Mutating a nanobody against a DUF1311 domain-containing protein

The target was a DUF1311 domain-containing protein from Salipiger sp. IMCC34102.

Target sequence: MVTSAAAQEVACSDPQTQTDMNICAAEAAARADDLLNAEWRVTQSFAKARGLGEVLLEAQRAWLGFRDAQCAAEAARYDGGSLQPLVHANCIERLTLRRTDDLRQFREP

Starting nanobody, numbered sequentially rather than by an antibody scheme: QVQLQESGGGLVQAGGSLRLSCAVSGIIFSTQAFYWYRQAPGKQRELVAIILSQGIAAYADSAKGRFTISRDNTKNTVYLQMDNLKPEDTAVYYCNARYDGDSYWGQGTQVTVSS

All structures and binding changes described here were predicted by computer, and none was measured.

Step 1. I56→L, in CDR2, gave a better predicted binder. The isoleucine had rested against target H88, and the leucine kept that contact while also reaching target A89. The two side chains are equally large and similarly hydrophobic, so the gain probably came from shape, as leucine branches farther from the backbone. Binder Q44 also picked up a contact with target Q8. This variant became the parent sequence.

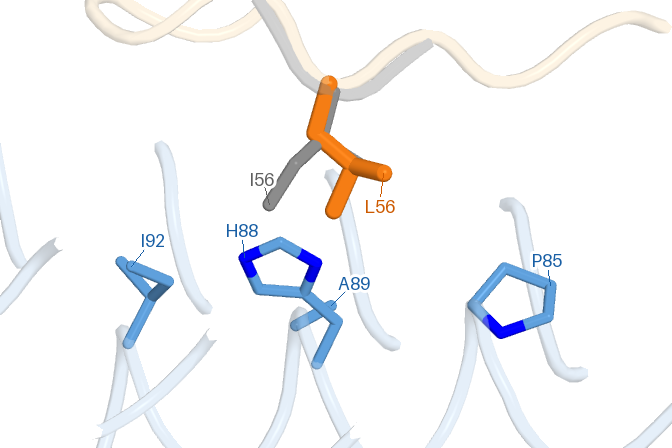
I56→L beside target P85, H88, A89 and I92, with the old side chain in gray, the new one in orange and target residues in blue, as in all the close-ups. These views use one predicted model apiece and draw its polar contacts as dashes; a bond that most other predictions lack is treated as absent in the text.

Step 2. With Q54→S in CDR2, predicted binding was about the same. The glutamine had touched target D68 and I92, whereas the shorter serine met only I92. Meanwhile, binder S53 gained a hydrogen bond to target R67, binder L56 reached target P85, and binder Y99 hydrogen-bonded to target R41. These gains and the loss may have cancelled, and the parent sequence was kept.

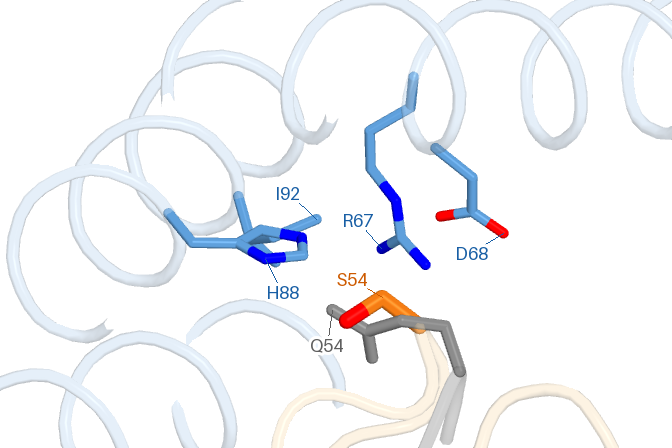
Q54→S with target R67, D68, H88 and I92.

Step 3. L56→P made a far poorer predicted binder. Proline still touched target H88, but it exchanged A89 for I92, and binder Q44 lost its contact with target Q8. Proline's ring restricts the backbone and holds its carbons close to the chain, so it was probably a poor substitute for a projecting leucine. L56 stayed.

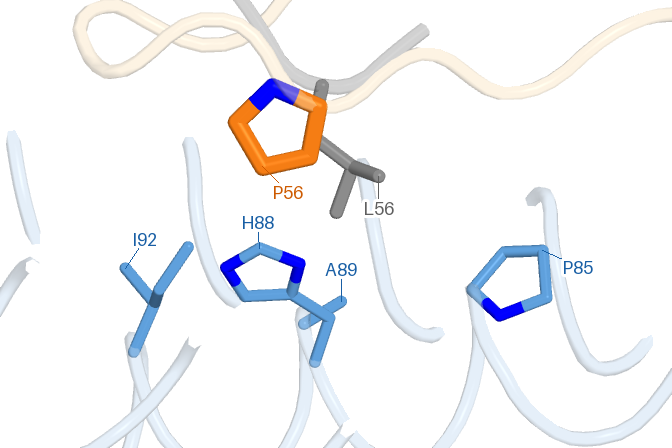
L56→P with target P85, H88, A89 and I92.

Step 4. T31→N + G101→Y, in CDR1 and CDR3, produced a much poorer predicted binder and was discarded. Position 31 kept its backbone hydrogen bond to target N37. The backbone hydrogen bond from G101 to target D34 disappeared, and the tyrosine lay against target A38 instead. Binder Q44 and E46 both lost touch with target Q8. A bulky ring may have displaced CDR3, but neither mutation was tested alone.

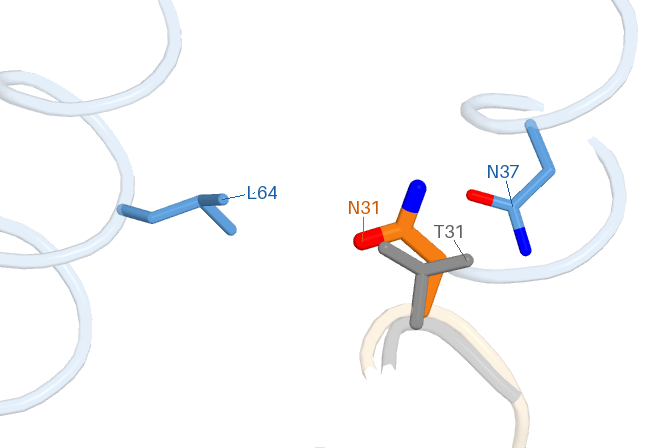
T31→N with target N37 and L64.

Step 5. Q32→K + Y35→D, both in CDR1, gave a far poorer predicted binder that could not be placed reliably on the target. In the parent sequence, Q32 had only grazed target N37, while the ring of Y35 had lain against target E27. An aspartate at 35 would remove that ring and bring a negative charge toward the glutamate. That was a plausible cause, although the lysine may also have contributed. Neither mutation was kept.

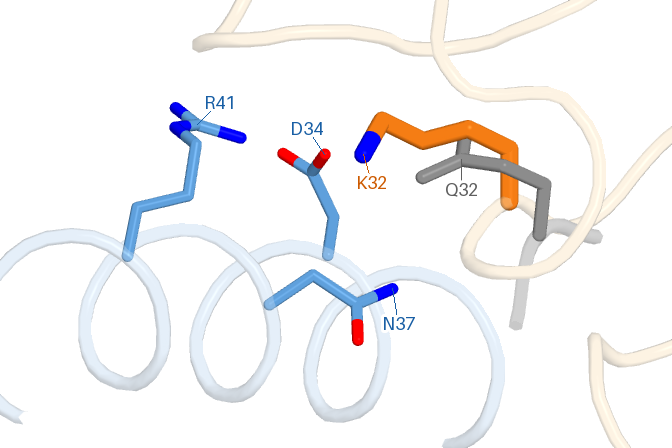
Q32→K with target D34, N37 and R41.

Step 6. The Q54→E variant was a poorer predicted binder. Glutamate touched target D68 and I92 just as glutamine had, but it set a negative charge beside an aspartate. Repulsion would explain why this nearly shape-preserving mutation hurt when neutral serine had not. Binder Y99 gained a hydrogen bond to target R41, while binder Q44 and E46 lost target Q8. The parent sequence retained Q54.

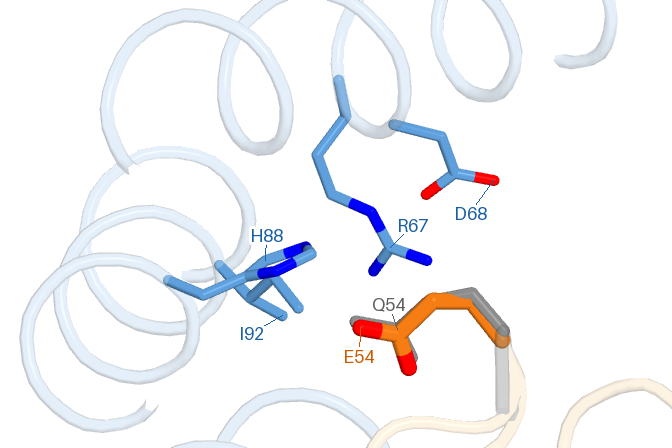
Q54→E with target R67, D68, H88 and I92.

Step 7. I50→Y + A58→N, in CDR2, yielded a much poorer predicted binder, with no dependable bound arrangement. I50 had sat against target I23, A26 and E27, and A58 against target I23. This largely nonpolar stretch of helix may have had no room for a tyrosine, or may have offered too little to a polar amide. The two effects could not be separated, and both mutations were dropped.

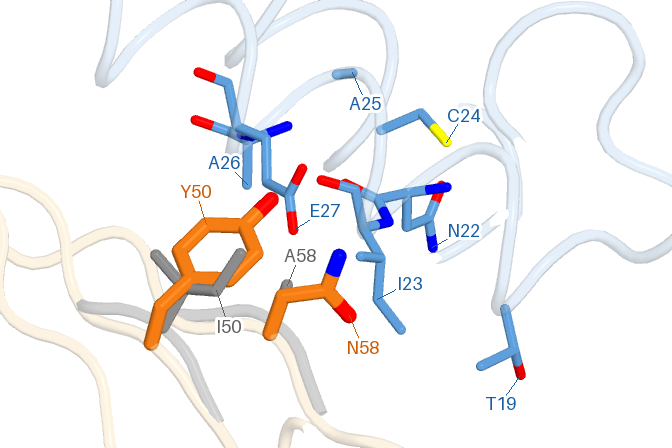
I50→Y + A58→N laid onto the parent sequence's pose, with target T19 and N22 through E27.

Step 8. L56→N led to a poorer predicted binder, and leucine was kept. The asparagine touched target H88 and hydrogen-bonded to it, but no longer reached A89. Binder Q54 gained contact with target H88 and binder Y99 a hydrogen bond to target R41, while binder Q44 lost target Q8. A polar group must shed water to enter an interface, so the new hydrogen bonds apparently did not repay the loss of leucine's nonpolar surface.

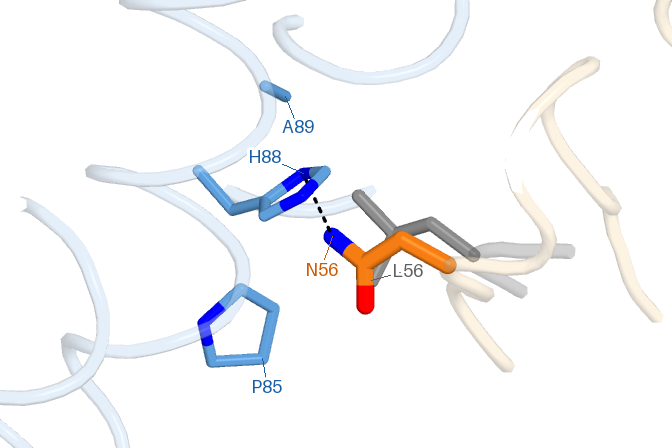
L56→N with target P85, H88 and A89.

Step 9. L52→N, in CDR2, was a far poorer predicted binder, and its position on the target became uncertain. The leucine had covered target A26, A29 and A30. Alanines make a flat, nonpolar helix surface with no side-chain partners for an amide. Since asparagine is close to leucine in size, polarity was the likely problem. L52 remained.

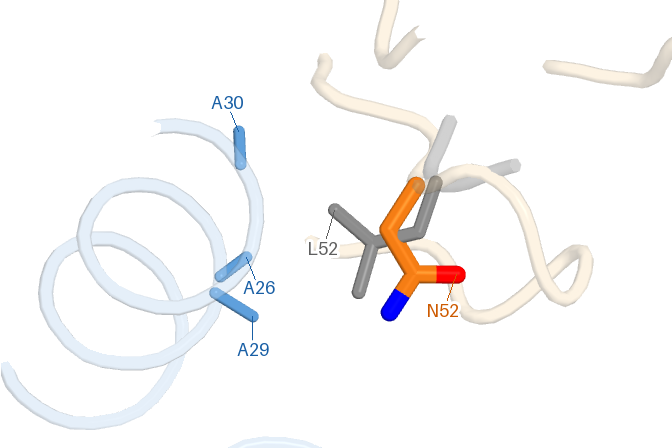
L52→N with target A26, A29 and A30.

Step 10. Q32→Y + D100→L, in CDR1 and CDR3, resulted in a much poorer predicted binder for which no trustworthy complex emerged. Q32 had been only marginally in touch with target N37, but D100 had formed a salt bridge with target R41 and a backbone hydrogen bond to target D34. Leucine cannot make a salt bridge, which made it the more obvious suspect, though the added bulk at 32 could not be excluded. The pair was rejected.

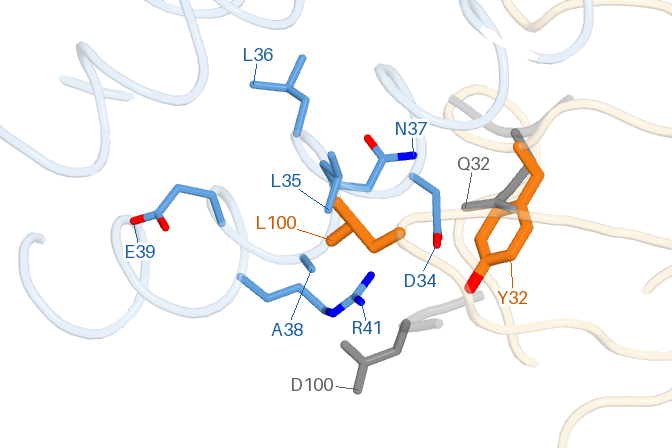
Q32→Y + D100→L laid onto the parent sequence's pose, with target D34 through E39 and R41.

Step 11. A33→I, in CDR1, gave a far poorer predicted binder with no reliable placement. The binder's alanine had rested directly on target A30. Two facing alanines allow a very close approach, and a large, branched isoleucine probably could not fit in that gap. Added hydrophobic surface helps only where there is room for it, and the alanine was retained.

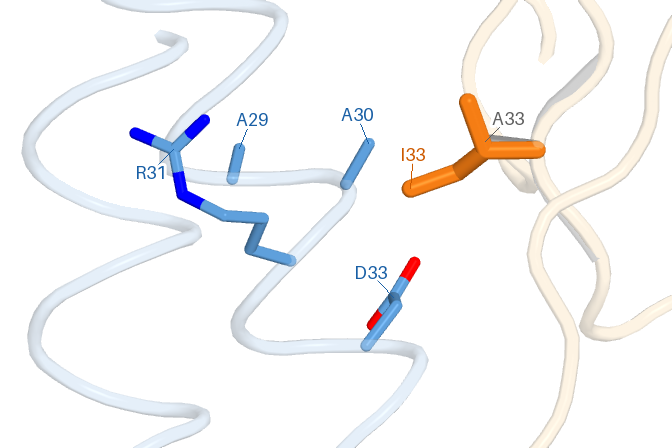
A33→I laid onto the parent sequence's pose, with target A29, A30, R31 and D33.

Step 12. L56→S + G101→E made a poorer predicted binder and was not carried forward. Serine replaced leucine's nonpolar contacts with target H88 and A89 by a hydrogen bond to H88, while the glutamate preserved the backbone hydrogen bond to target D34. Binder Q54 gained target H88, and binder Q44 and E46 lost target Q8. The result resembled step 8, but a new negative charge near target D34 may have shared the blame.

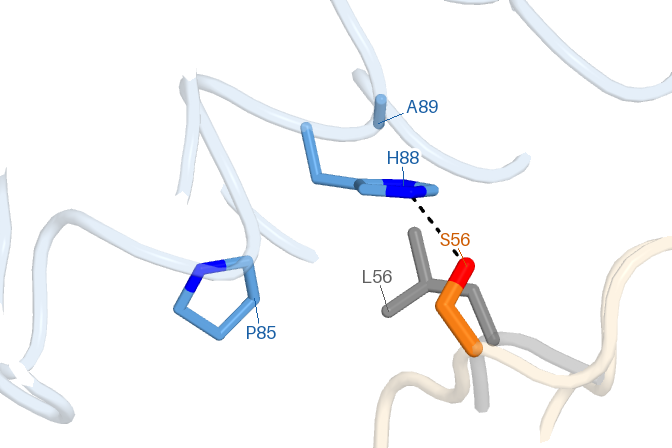
L56→S with target P85, H88 and A89.

Step 13. After L56→K, the nanobody was a much poorer predicted binder, and no convincing bound structure was found. Lysine has a long aliphatic stem, but its charged tip is costly to bury where leucine had met target H88 and A89. Together with the other substitutions here, this suggested that the site preferred an uncharged, hydrophobic side chain of leucine's shape. The parent sequence was unchanged.

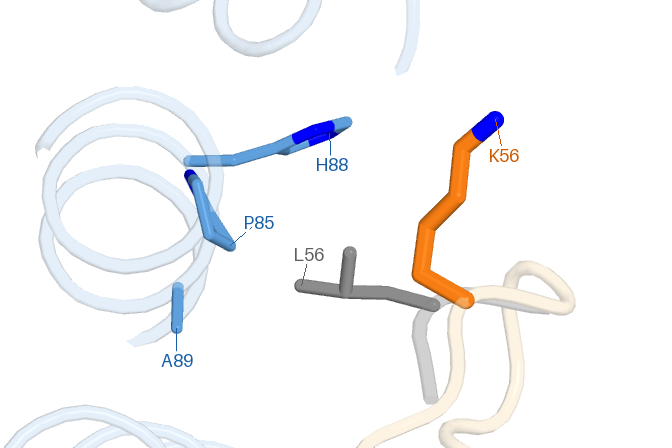
L56→K laid onto the parent sequence's pose, with target P85, H88 and A89.

Step 14. L52→V + S53→R, in CDR2, was a far poorer predicted binder and was set aside. The shorter valine still met target A26 and A29 but missed A30. The arginine gave up serine's hydrogen bond to target D33 and formed a salt bridge with target D68, at the price of lying near the positive target R67. Binder Q54 lost target I92, and binder Q44 and E46 lost target Q8. Reduced packing, charge repulsion or both may have outweighed the salt bridge.

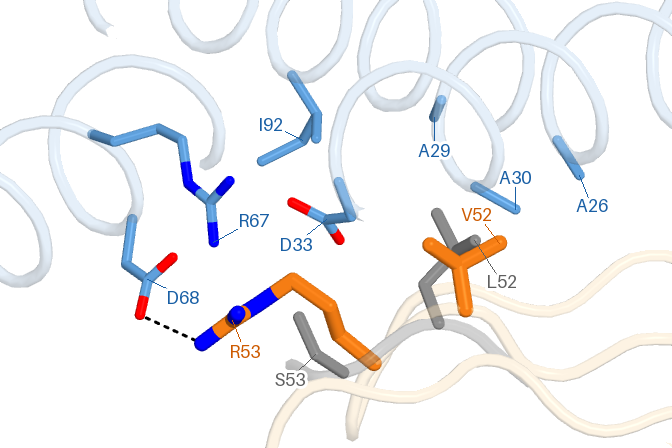
L52→V + S53→R with target A26, A29, A30, D33, R67, D68 and I92.

Step 15. T31→D, in CDR1, produced a much poorer predicted binder, so threonine stayed. The aspartate kept the backbone hydrogen bond to target N37 and also lay against that residue. Farther away, binder I50 lost target A26 and binder E46 lost target Q8. The local contacts did not explain so large a drop. With step 4, it suggested that threonine supplied something beyond the backbone bond.

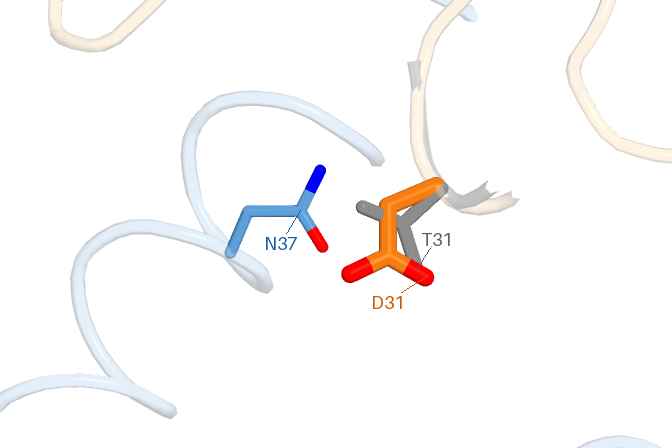
T31→D with target N37.

Step 16. Y35→F + Q54→S gave a better predicted binder. The tyrosine had touched target E27, and the phenylalanine settled against target A30, while the serine kept target I92 and released D68. Binder Y37 gained contact with target A7. As in step 2, binder S53 hydrogen-bonded to target R67 and binder L56 reached target P85. Because Q54→S alone had made little difference on the same parent sequence, the gain pointed to Y35→F, at least alongside S54. Removing the hydroxyl may have suited the nonpolar surface around target A30. Both mutations entered the parent sequence.

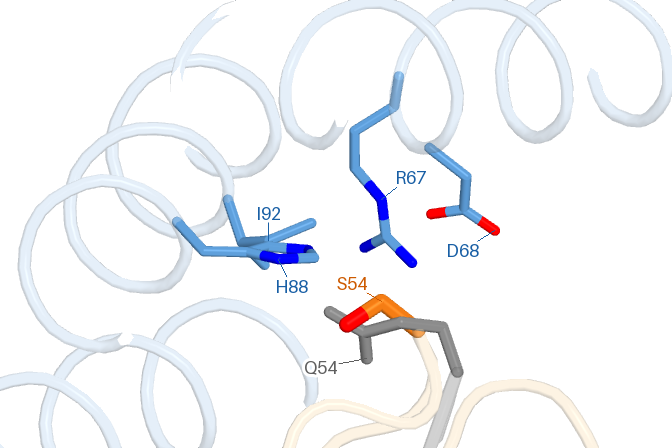
Q54→S with target R67, D68, H88 and I92.

Step 17. A58→V, in CDR2, yielded a better predicted binder and became the parent sequence. Alanine had touched only target I23, whereas valine also reached target N22 and A26. Its added methyl groups probably filled spare room along the helix, room that position 33 had seemed to lack. Binder Y99 lost its hydrogen bond to target R41, a bond that had come and gone without tracking the outcomes.

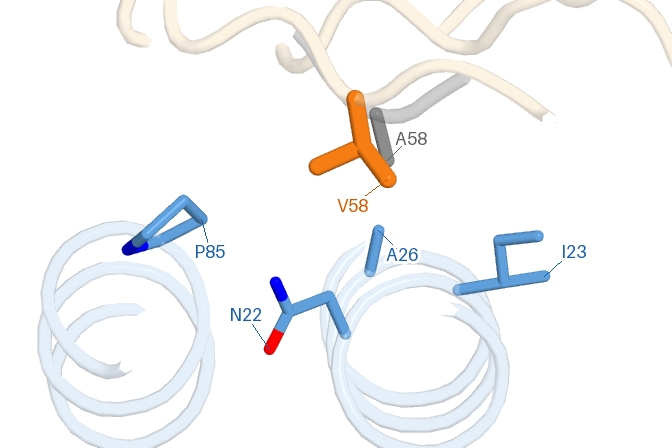
A58→V with target N22, I23, A26 and P85.

Step 18. D102→V, in CDR3, left predicted binding essentially unchanged. Neither side chain made a lasting contact with the target, which probably explained why swapping a charge for a hydrophobic group mattered so little. Binder Q32 lost a hydrogen bond to target N37 at no evident cost. The mutation was not adopted.

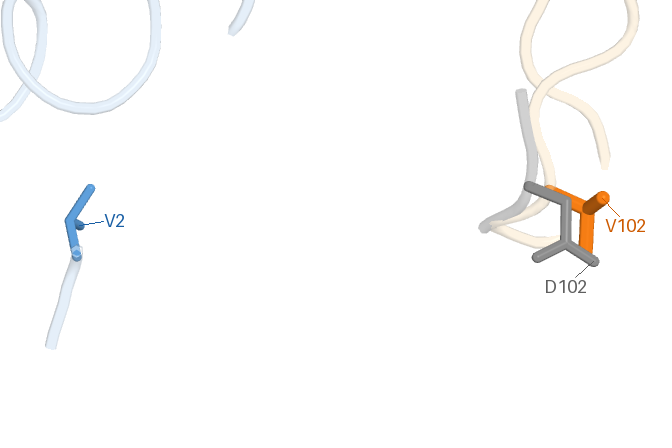
D102→V with target V2.

Step 19. The I28→V variant, changed in CDR1, was neither a better nor a poorer predicted binder. Isoleucine had just brushed target W40, and the shorter valine made no persistent contact. Binder Q32 again lost its hydrogen bond to target N37. Position 28 appeared to be peripheral, and the parent sequence was kept.

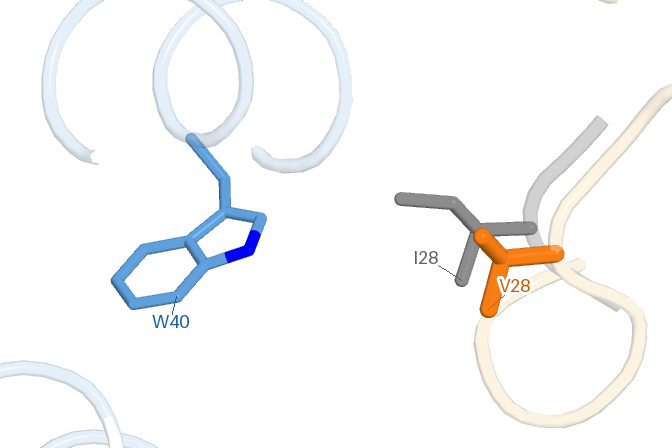
I28→V with target W40.

The best design was the parent sequence from step 17, carrying Y35→F + Q54→S + I56→L + A58→V. It was a far better predicted binder than the starting nanobody, and its interface was modelled with confidence.

Final sequence: QVQLQESGGGLVQAGGSLRLSCAVSGIIFSTQAFFWYRQAPGKQRELVAIILSSGLAVYADSAKGRFTISRDNTKNTVYLQMDNLKPEDTAVYYCNARYDGDSYWGQGTQVTVSS

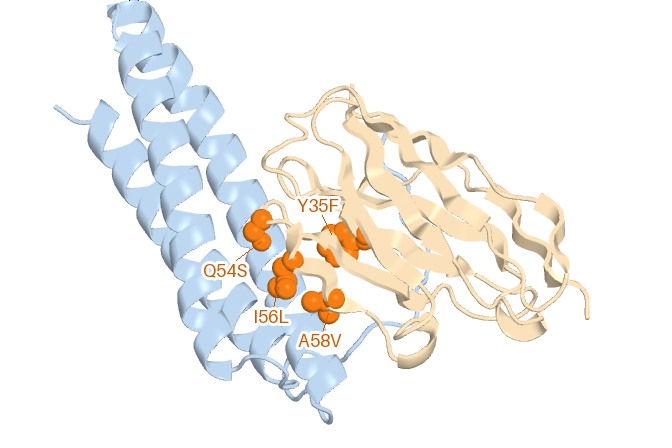
The whole final complex, with the target in pale blue, the binder in pale orange and the side chains that differ from the start as orange spheres.

The predictions favored a closely fitted hydrophobic surface against the target's helices. Binder L47, I50, L52 and V58 covered the stretch from target N22 to A29, with F35 against target E27 and A30, and L56 against target P85, H88 and A89. Size mattered position by position: the preferred choices were a small alanine at 33, valine at 58, leucine at 52 and 56, and phenylalanine at 35 when paired with S54.

Around this core, the favored design kept its polar contacts. Binder T31 hydrogen-bonded to target N37, S53 to target D33 and R67, and S54 to target H88, although neutral glutamine had also been tolerated at 54. Binder D100 formed a salt bridge with target R41, and the backbones of D100 and G101 bonded to target D34. Framework contacts, from binder Y37, Q44 and R45 to target A7 and Q8 and from binder D61 and K64 to target T19, were never tested by mutation.

The predictions argued against a polar residue at 52, polar or charged residues or proline at 56, extra bulk at 33, and acidic side chains at 31 or 54. They offered no reward for the peripheral mutations at 28 and 102. Above all, they favored modest, well-fitting hydrophobic changes over trading nonpolar contact for a new hydrogen bond or salt bridge.